# Shaping a minibinder against a DUF5082 protein

A lone phenylalanine sits on a helix in this binding site, among aliphatic side chains and patches of charge. The target is a DUF5082 domain-containing protein from Bacillota, possibly just one domain of it, and the binder is a 93-residue miniprotein.

Target sequence: MSKSELIAQINKIHAIVNTSREKLKKLLAAKSKVDTIEIALKYIPENAESIKDSYDLYGAPYDVMATDEKQVITQANTDFKKVRETVSNELEQAIKQENTIISSNSYLLESLQKQLS

Starting binder: DKEDALKFQKKHKRSTAKGIKKKIKKFEKYIEDVIWYIFDDDDDDDDDDEKSNTYKKNLKNLEKALDDISDKVEKWLNPDDDDDFFYDDYEKR

Every structure and binding effect here is computed rather than measured. Each step makes several binder edits to the template, the best design so far, so credit or blame usually belongs to the group.

## Step 1: D4L, I20L, W76Y

This trio is computed to be strongly unfavorable, with no reliable pose. In the template, helix 1's Ile20 rests against target Leu41, Ala76 and Phe80, helix 2's Trp76 meets target Glu69 and Val72, and Asp4 grazes the target. Altered side-chain shapes may spoil the fit, but the cause is unresolved.

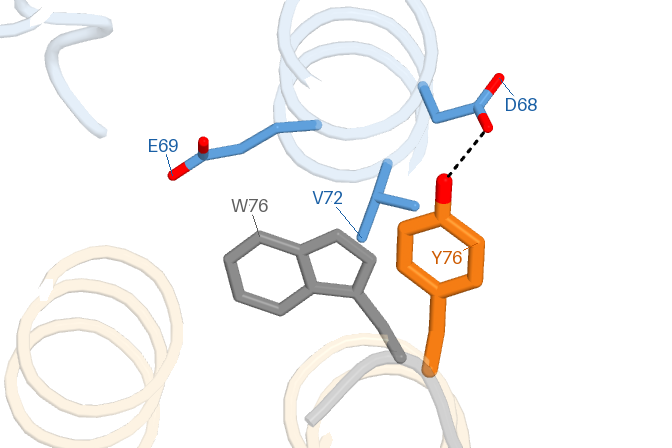
W76Y near target Asp68, Glu69 and Val72, with the old side chain gray, the new one orange and target residues blue. Only one of the repeated predictions is pictured each time, with dashes for its possible hydrogen bonds; the text goes by what most predictions agree on, which may be fewer bonds.

## Step 2: Y30M, L62N, I69K

A large predicted gain makes this the new template. On helix 2, Lys69 trades packing against target Asp79 and Phe80 for a salt bridge with Asp79, which binder Lys72 gives up. Asn62 keeps the contact with target Thr86, plausibly suiting that polar neighbor. The flexible Met30 retains target Ile37 and swaps Lys33 for the nonpolar Val34.

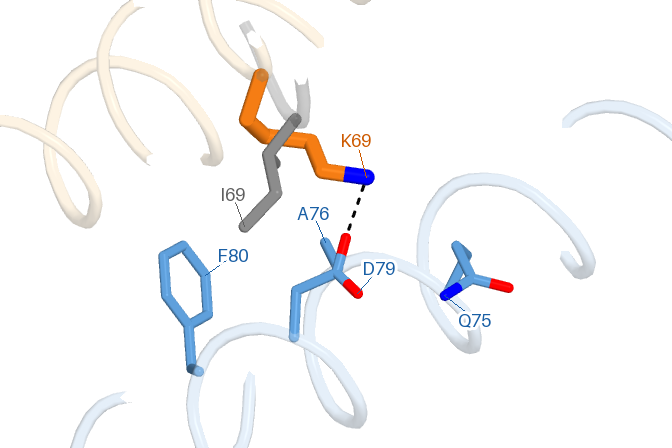
I69K with target Gln75, Ala76, Asp79 and Phe80.

## Step 3: D1S, F8Y, D82V

These edits are predicted to be harmless, but the template stays. Tyr8 leans on target Ile51 just as phenylalanine does. The N-terminal Ser1 only brushes target Tyr55, and position 82, on helix 3, has no lasting contact either way.

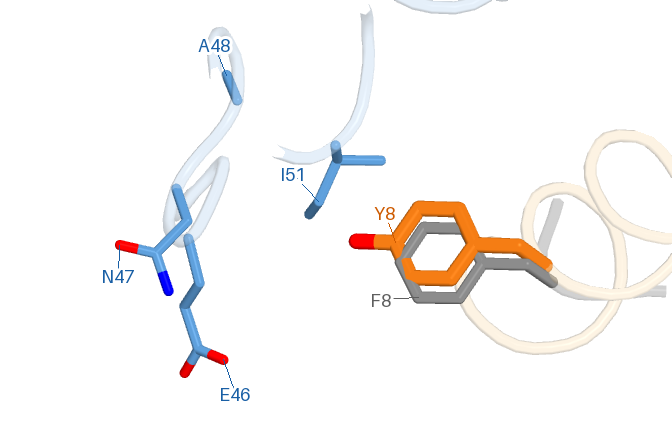
F8Y with target Glu46, Asn47, Ala48 and Ile51.

## Step 4: H12F, M30N, I31T

The predicted loss is large, leaving no dependable pose. The template's His12 touches target Pro45, Glu46 and Glu69 and hydrogen-bonds to the Glu46 backbone, which a phenyl ring cannot do. The other edits put polar groups where helix 1 meets target Val34, Ile37 and Val87, probably an unwelcoming surface for them.

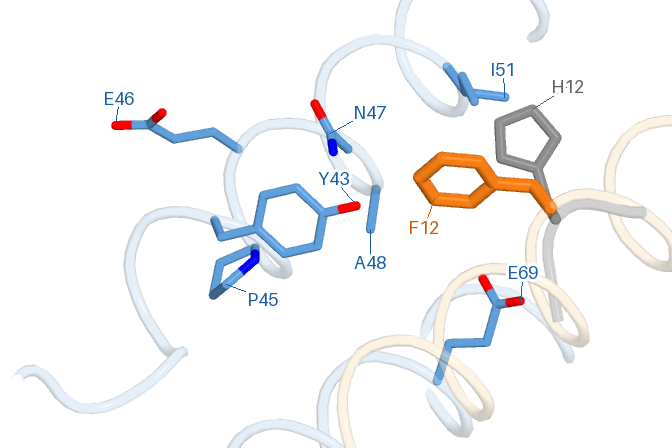
H12F with nearby target residues including Pro45, Glu46 and Glu69.

## Step 5: D1S, T54R, D82V

The computed effect is neutral, and the template stands. Ser1 again skims target Tyr55, and Val82 makes no steady contact. Arg54, on helix 2, is longer than threonine but finds no stable partner in this model.

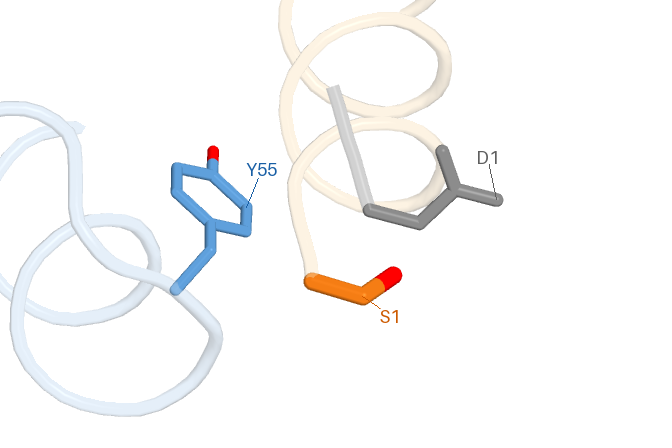
D1S beside target Tyr55.

## Step 6: T16I, V34L, Y55F

No clear change is predicted, so none is kept. Ile16 adds target Glu69 to its Ile73 contact, while Leu34 shifts from target Leu91 to Ala30. Losing the hydroxyl at binder position 55 removes a hydrogen bond to target Gln97, but the ring now meets Glu90, Leu91 and Ala94. These exchanges may cancel out.

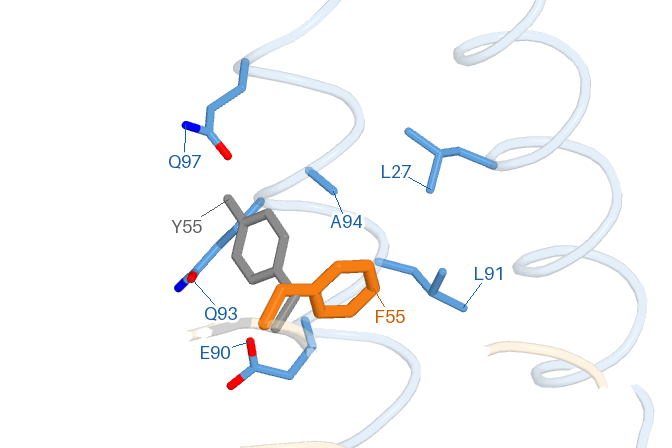
Y55F with target Leu27, Glu90, Leu91, Gln93, Ala94 and Gln97.

## Step 7: S15L, Y37F, K51I, L66D

The set is predicted to be very harmful, and its pose is uncertain. L66D is a plausible culprit, placing a charge where helix 2 covers target Phe80 and Val83. However, the template's Tyr37 and Lys51 also touch the target, at Ala30 and Gln97, and Ser15 grazes Tyr43.

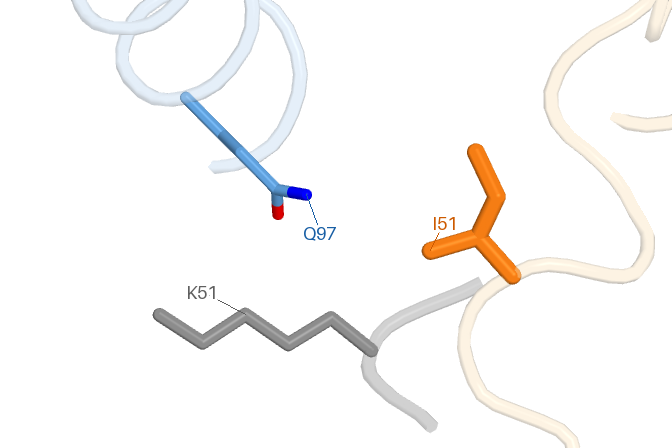
K51I near target Gln97, with the variant laid onto the template's pose.

## Step 8: I24L, D33S, K51H

This group is computed to be unfavorable. Leu24 still meets target Phe80, and position 33 has no steady contact before or after. The shorter His51 loses target Gln97, and binder Leu66 slips off Phe80 and Val83. That lost nonpolar packing may explain the decline.

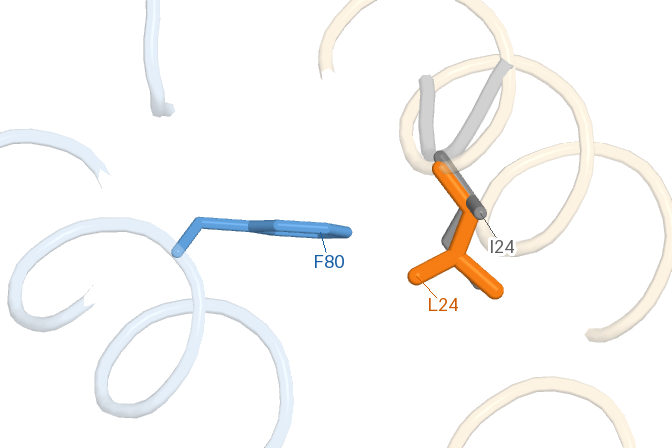
I24L beside target Phe80.

## Step 9: T16F, V34W, N58H, L66Y

A large predicted loss comes with a different pose. Tyr66 leaves target Phe80 and Val83 for Ala30 and Lys33, and Trp34 leaves target Leu91 for Lys33, Val34 and Ile37. His58 loses asparagine's hydrogen bond to target Glu90, although Phe16 spreads over Glu69, Val72 and Ile73. Together, the rings may be too bulky for the earlier arrangement.

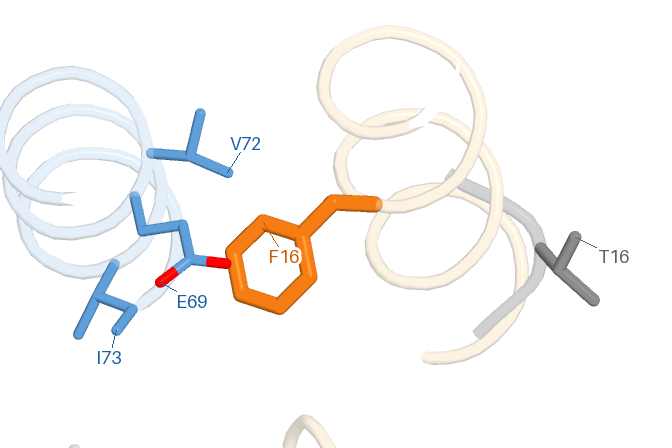
T16F with target Glu69, Val72 and Ile73, with the old binder laid onto the new pose.

## Step 10: K13H, V34W, S52Y

The outcome is computed to be sharply unfavorable, with no trustworthy pose. In the template, Lys13 touches target Glu69, Val34 touches target Leu91, and Ser52 has no steady partner. V34W recurs from step 9, suggesting that the end of helix 1 has little room for tryptophan.

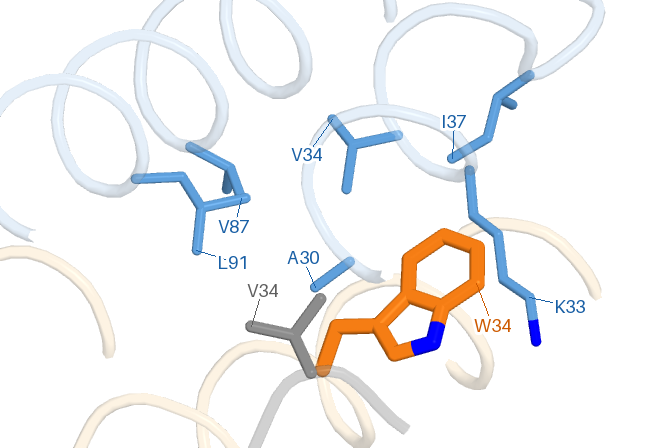
V34W with target Ala30, Lys33, Val34, Ile37, Val87 and Leu91.

## Step 11: F8Y, M30I, N62S, K69L

The four are predicted to be helpful and are carried forward. Ile30 adds target Lys33 to Val34 and Ile37, Tyr8 adds target Tyr55, and the small Ser62 moves from target Thr86 to Val83. Leu69 surrenders the Asp79 salt bridge to lie against target Ala76 and Phe80, while binder Ile20 also gains Phe80. Fuller nonpolar coverage may outweigh the lost charge pair.

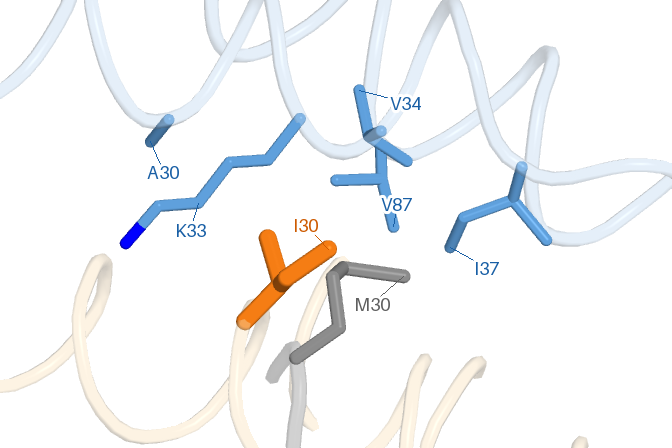
M30I with target Ala30, Lys33, Val34, Ile37 and Val87.

## Step 12: I20Y, I38V, D41N

Predicted binding holds level, and so the template remains. Tyr20 loses target Phe80 but keeps Leu41 and Ala76, adds Ala40, and hydrogen-bonds to the Ala76 backbone. In the binder's loop, Val38 adds target Lys23 and Lys26, while Asn41 makes no steady contact. Binder Thr16 loses its bond to target Glu69, perhaps offsetting the additions.

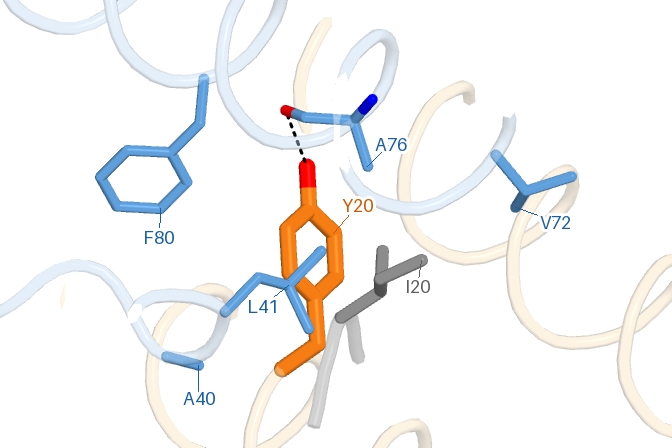
I20Y with target Ala40, Leu41, Val72, Ala76 and Phe80.

## Step 13: I38D, D40S, T54R

Here there is a predicted gain, and the variant becomes the template. Arg54 now forms a salt bridge with target Glu90 and a hydrogen bond to Gln93. Neither Asp38 nor Ser40 holds a contact, but binder Val34 picks up target Leu27 and Trp36 gains target Lys23. Since T54R found no partner in step 5, its value probably depends on its surroundings.

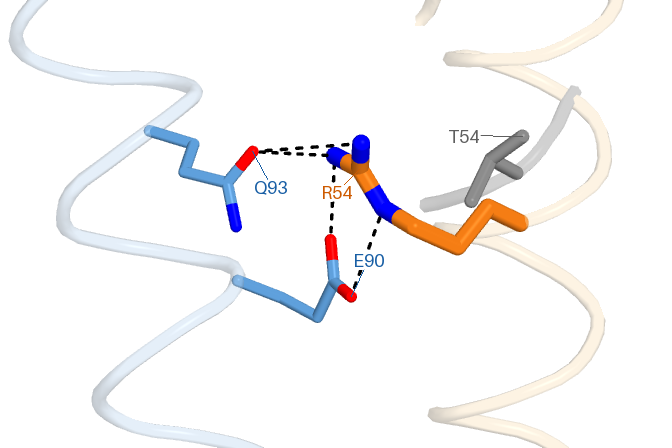
T54R with target Glu90 and Gln93.

## Step 14: A65I, D81E, D89Q

The trio is computed to make no real difference and is set aside. Ile65, on helix 2, reaches target Asp79, Lys82 and Val83, where alanine has no steady contact. Positions 81 and 89 stay uninvolved. The extra packing brings no evident reward.

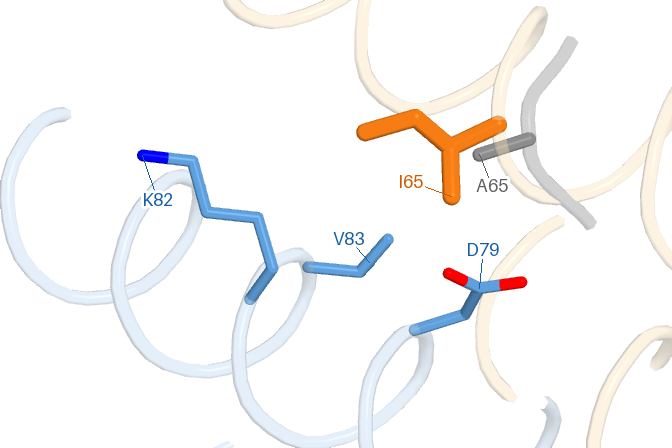
A65I with target Asp79, Lys82 and Val83.

## Step 15: D1H, I20K, F39Y

A steep predicted loss leaves the pose undetermined. I20K would press a charge against target Leu41, Ala76 and Phe80, a likely penalty. The template's Asp1 backbone bond to target Tyr55 may also be disturbed, as may Phe39's seat on target Gln93, Ala94 and Gln97.

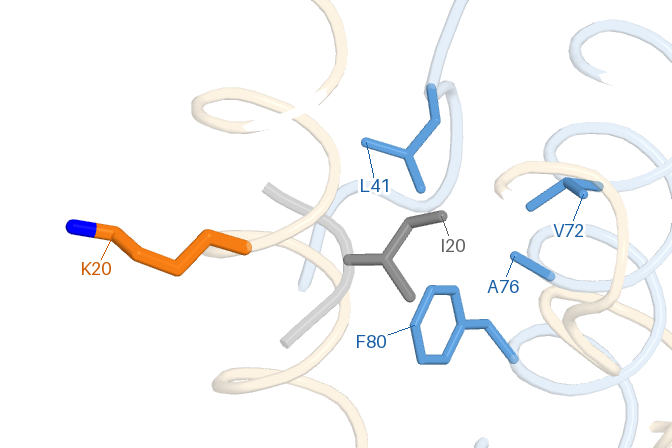
I20K with target Leu41, Val72, Ala76 and Phe80, with the variant laid onto the template's pose.

## Step 16: K2Q, Y55M, L66Q

These edits are predicted to be harmful. Gln2 loses only a glancing contact, and Met55 adds target Ala94 to Glu90. Gln66 still meets target Phe80 and Val83, but its amide probably suits them less well than leucine does. Binder Ile20 also loses target Leu41, and binder Lys23 loses a bond to the target's Ile39 backbone.

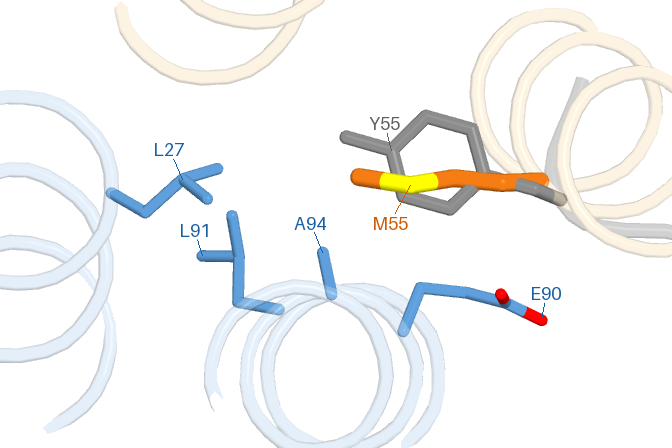
Y55M with target Leu27, Glu90, Leu91 and Ala94.

## Step 17: D1S, K23R, L59M, L69I

The computed result is a tie, which keeps the template. Arg23 preserves lysine's hydrogen bonds to the target's Glu38 and Ile39 backbone and packs more widely. Met59 adds target Leu91 to Val87, Ile69 keeps target Phe80, and Ser1 loses its bond to target Tyr55. The mostly conservative swaps appear to preserve the essential chemistry.

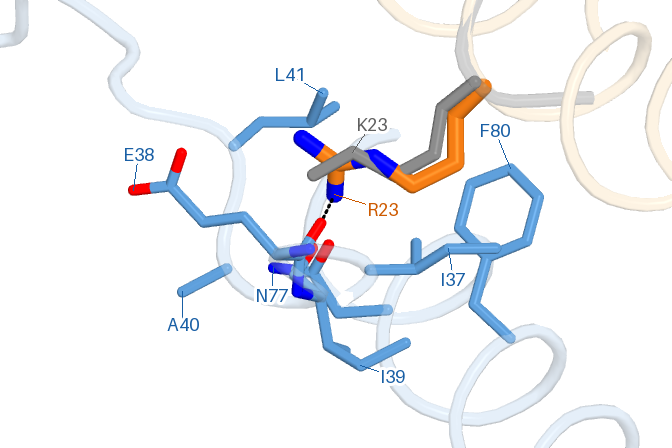
K23R with nearby target residues including Ile37, Glu38, Ile39, Leu41 and Phe80.

## Step 18: I20V, I24R, F39K

The combination is computed to be highly unfavorable. The shorter Val20 keeps target Phe80 but loses Leu41 and Ala76, and the charged Arg24 hardly reaches Phe80. Lys39 gives up the ring's contacts with target Gln93, Ala94 and Gln97. Thinner packing in both regions is a likely explanation.

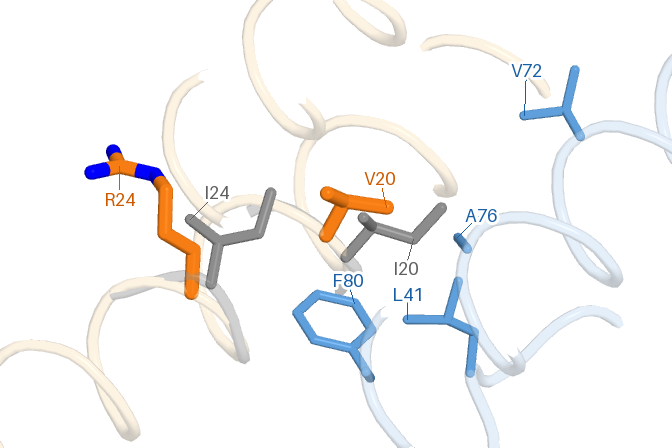
I20V and I24R with target Leu41, Val72, Ala76 and Phe80.

## What this target wants

The best design comes from step 13 and carries F8Y, Y30I, I38D, D40S, T54R, L62S and I69L relative to the start. It is predicted to bind far better, with a confidently modelled interface.

Final binder: DKEDALKYQKKHKRSTAKGIKKKIKKFEKIIEDVIWYDFSDDDDDDDDDEKSNRYKKNLKNSEKALDDLSDKVEKWLNPDDDDDFFYDDYEKR

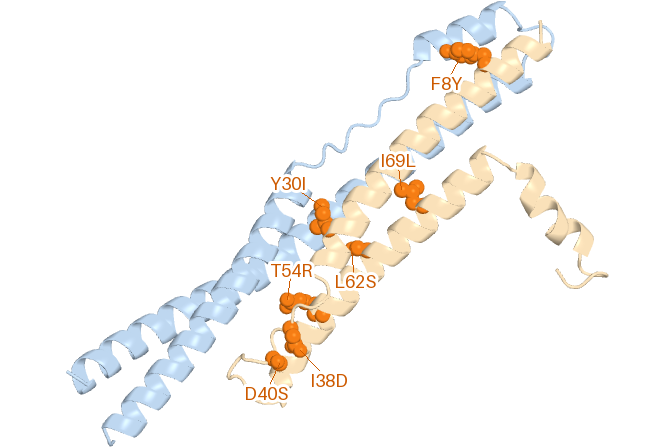
The final complex, with the target pale blue, the binder pale orange and side chains that differ from the start as orange spheres.

The predictions favor nonpolar cover around target Phe80, supplied by binder Ile20, Ile24, Phe27, Leu66 and Leu69. Position 69 is adaptable, also accepting isoleucine or a lysine paired with target Asp79. Aliphatic side chains at binder positions 30, 31, 34 and 59 extend the packing toward target Val34, Val87 and Leu91, and binder Phe39 covers target Ala94.

Polar partners complete the modelled interface: binder His12 and Thr16 for target Glu69, lysine or arginine at 23 for the target's loop backbone, and binder Arg54 and Asn58 for target Glu90.

With the caveat that no edit is tested alone, the predictions argue against charged or polar replacements for binder Ile24, Ile30, Ile31 and Leu66. They also disfavor tryptophan at 34, and lysine, valine or even leucine at 20.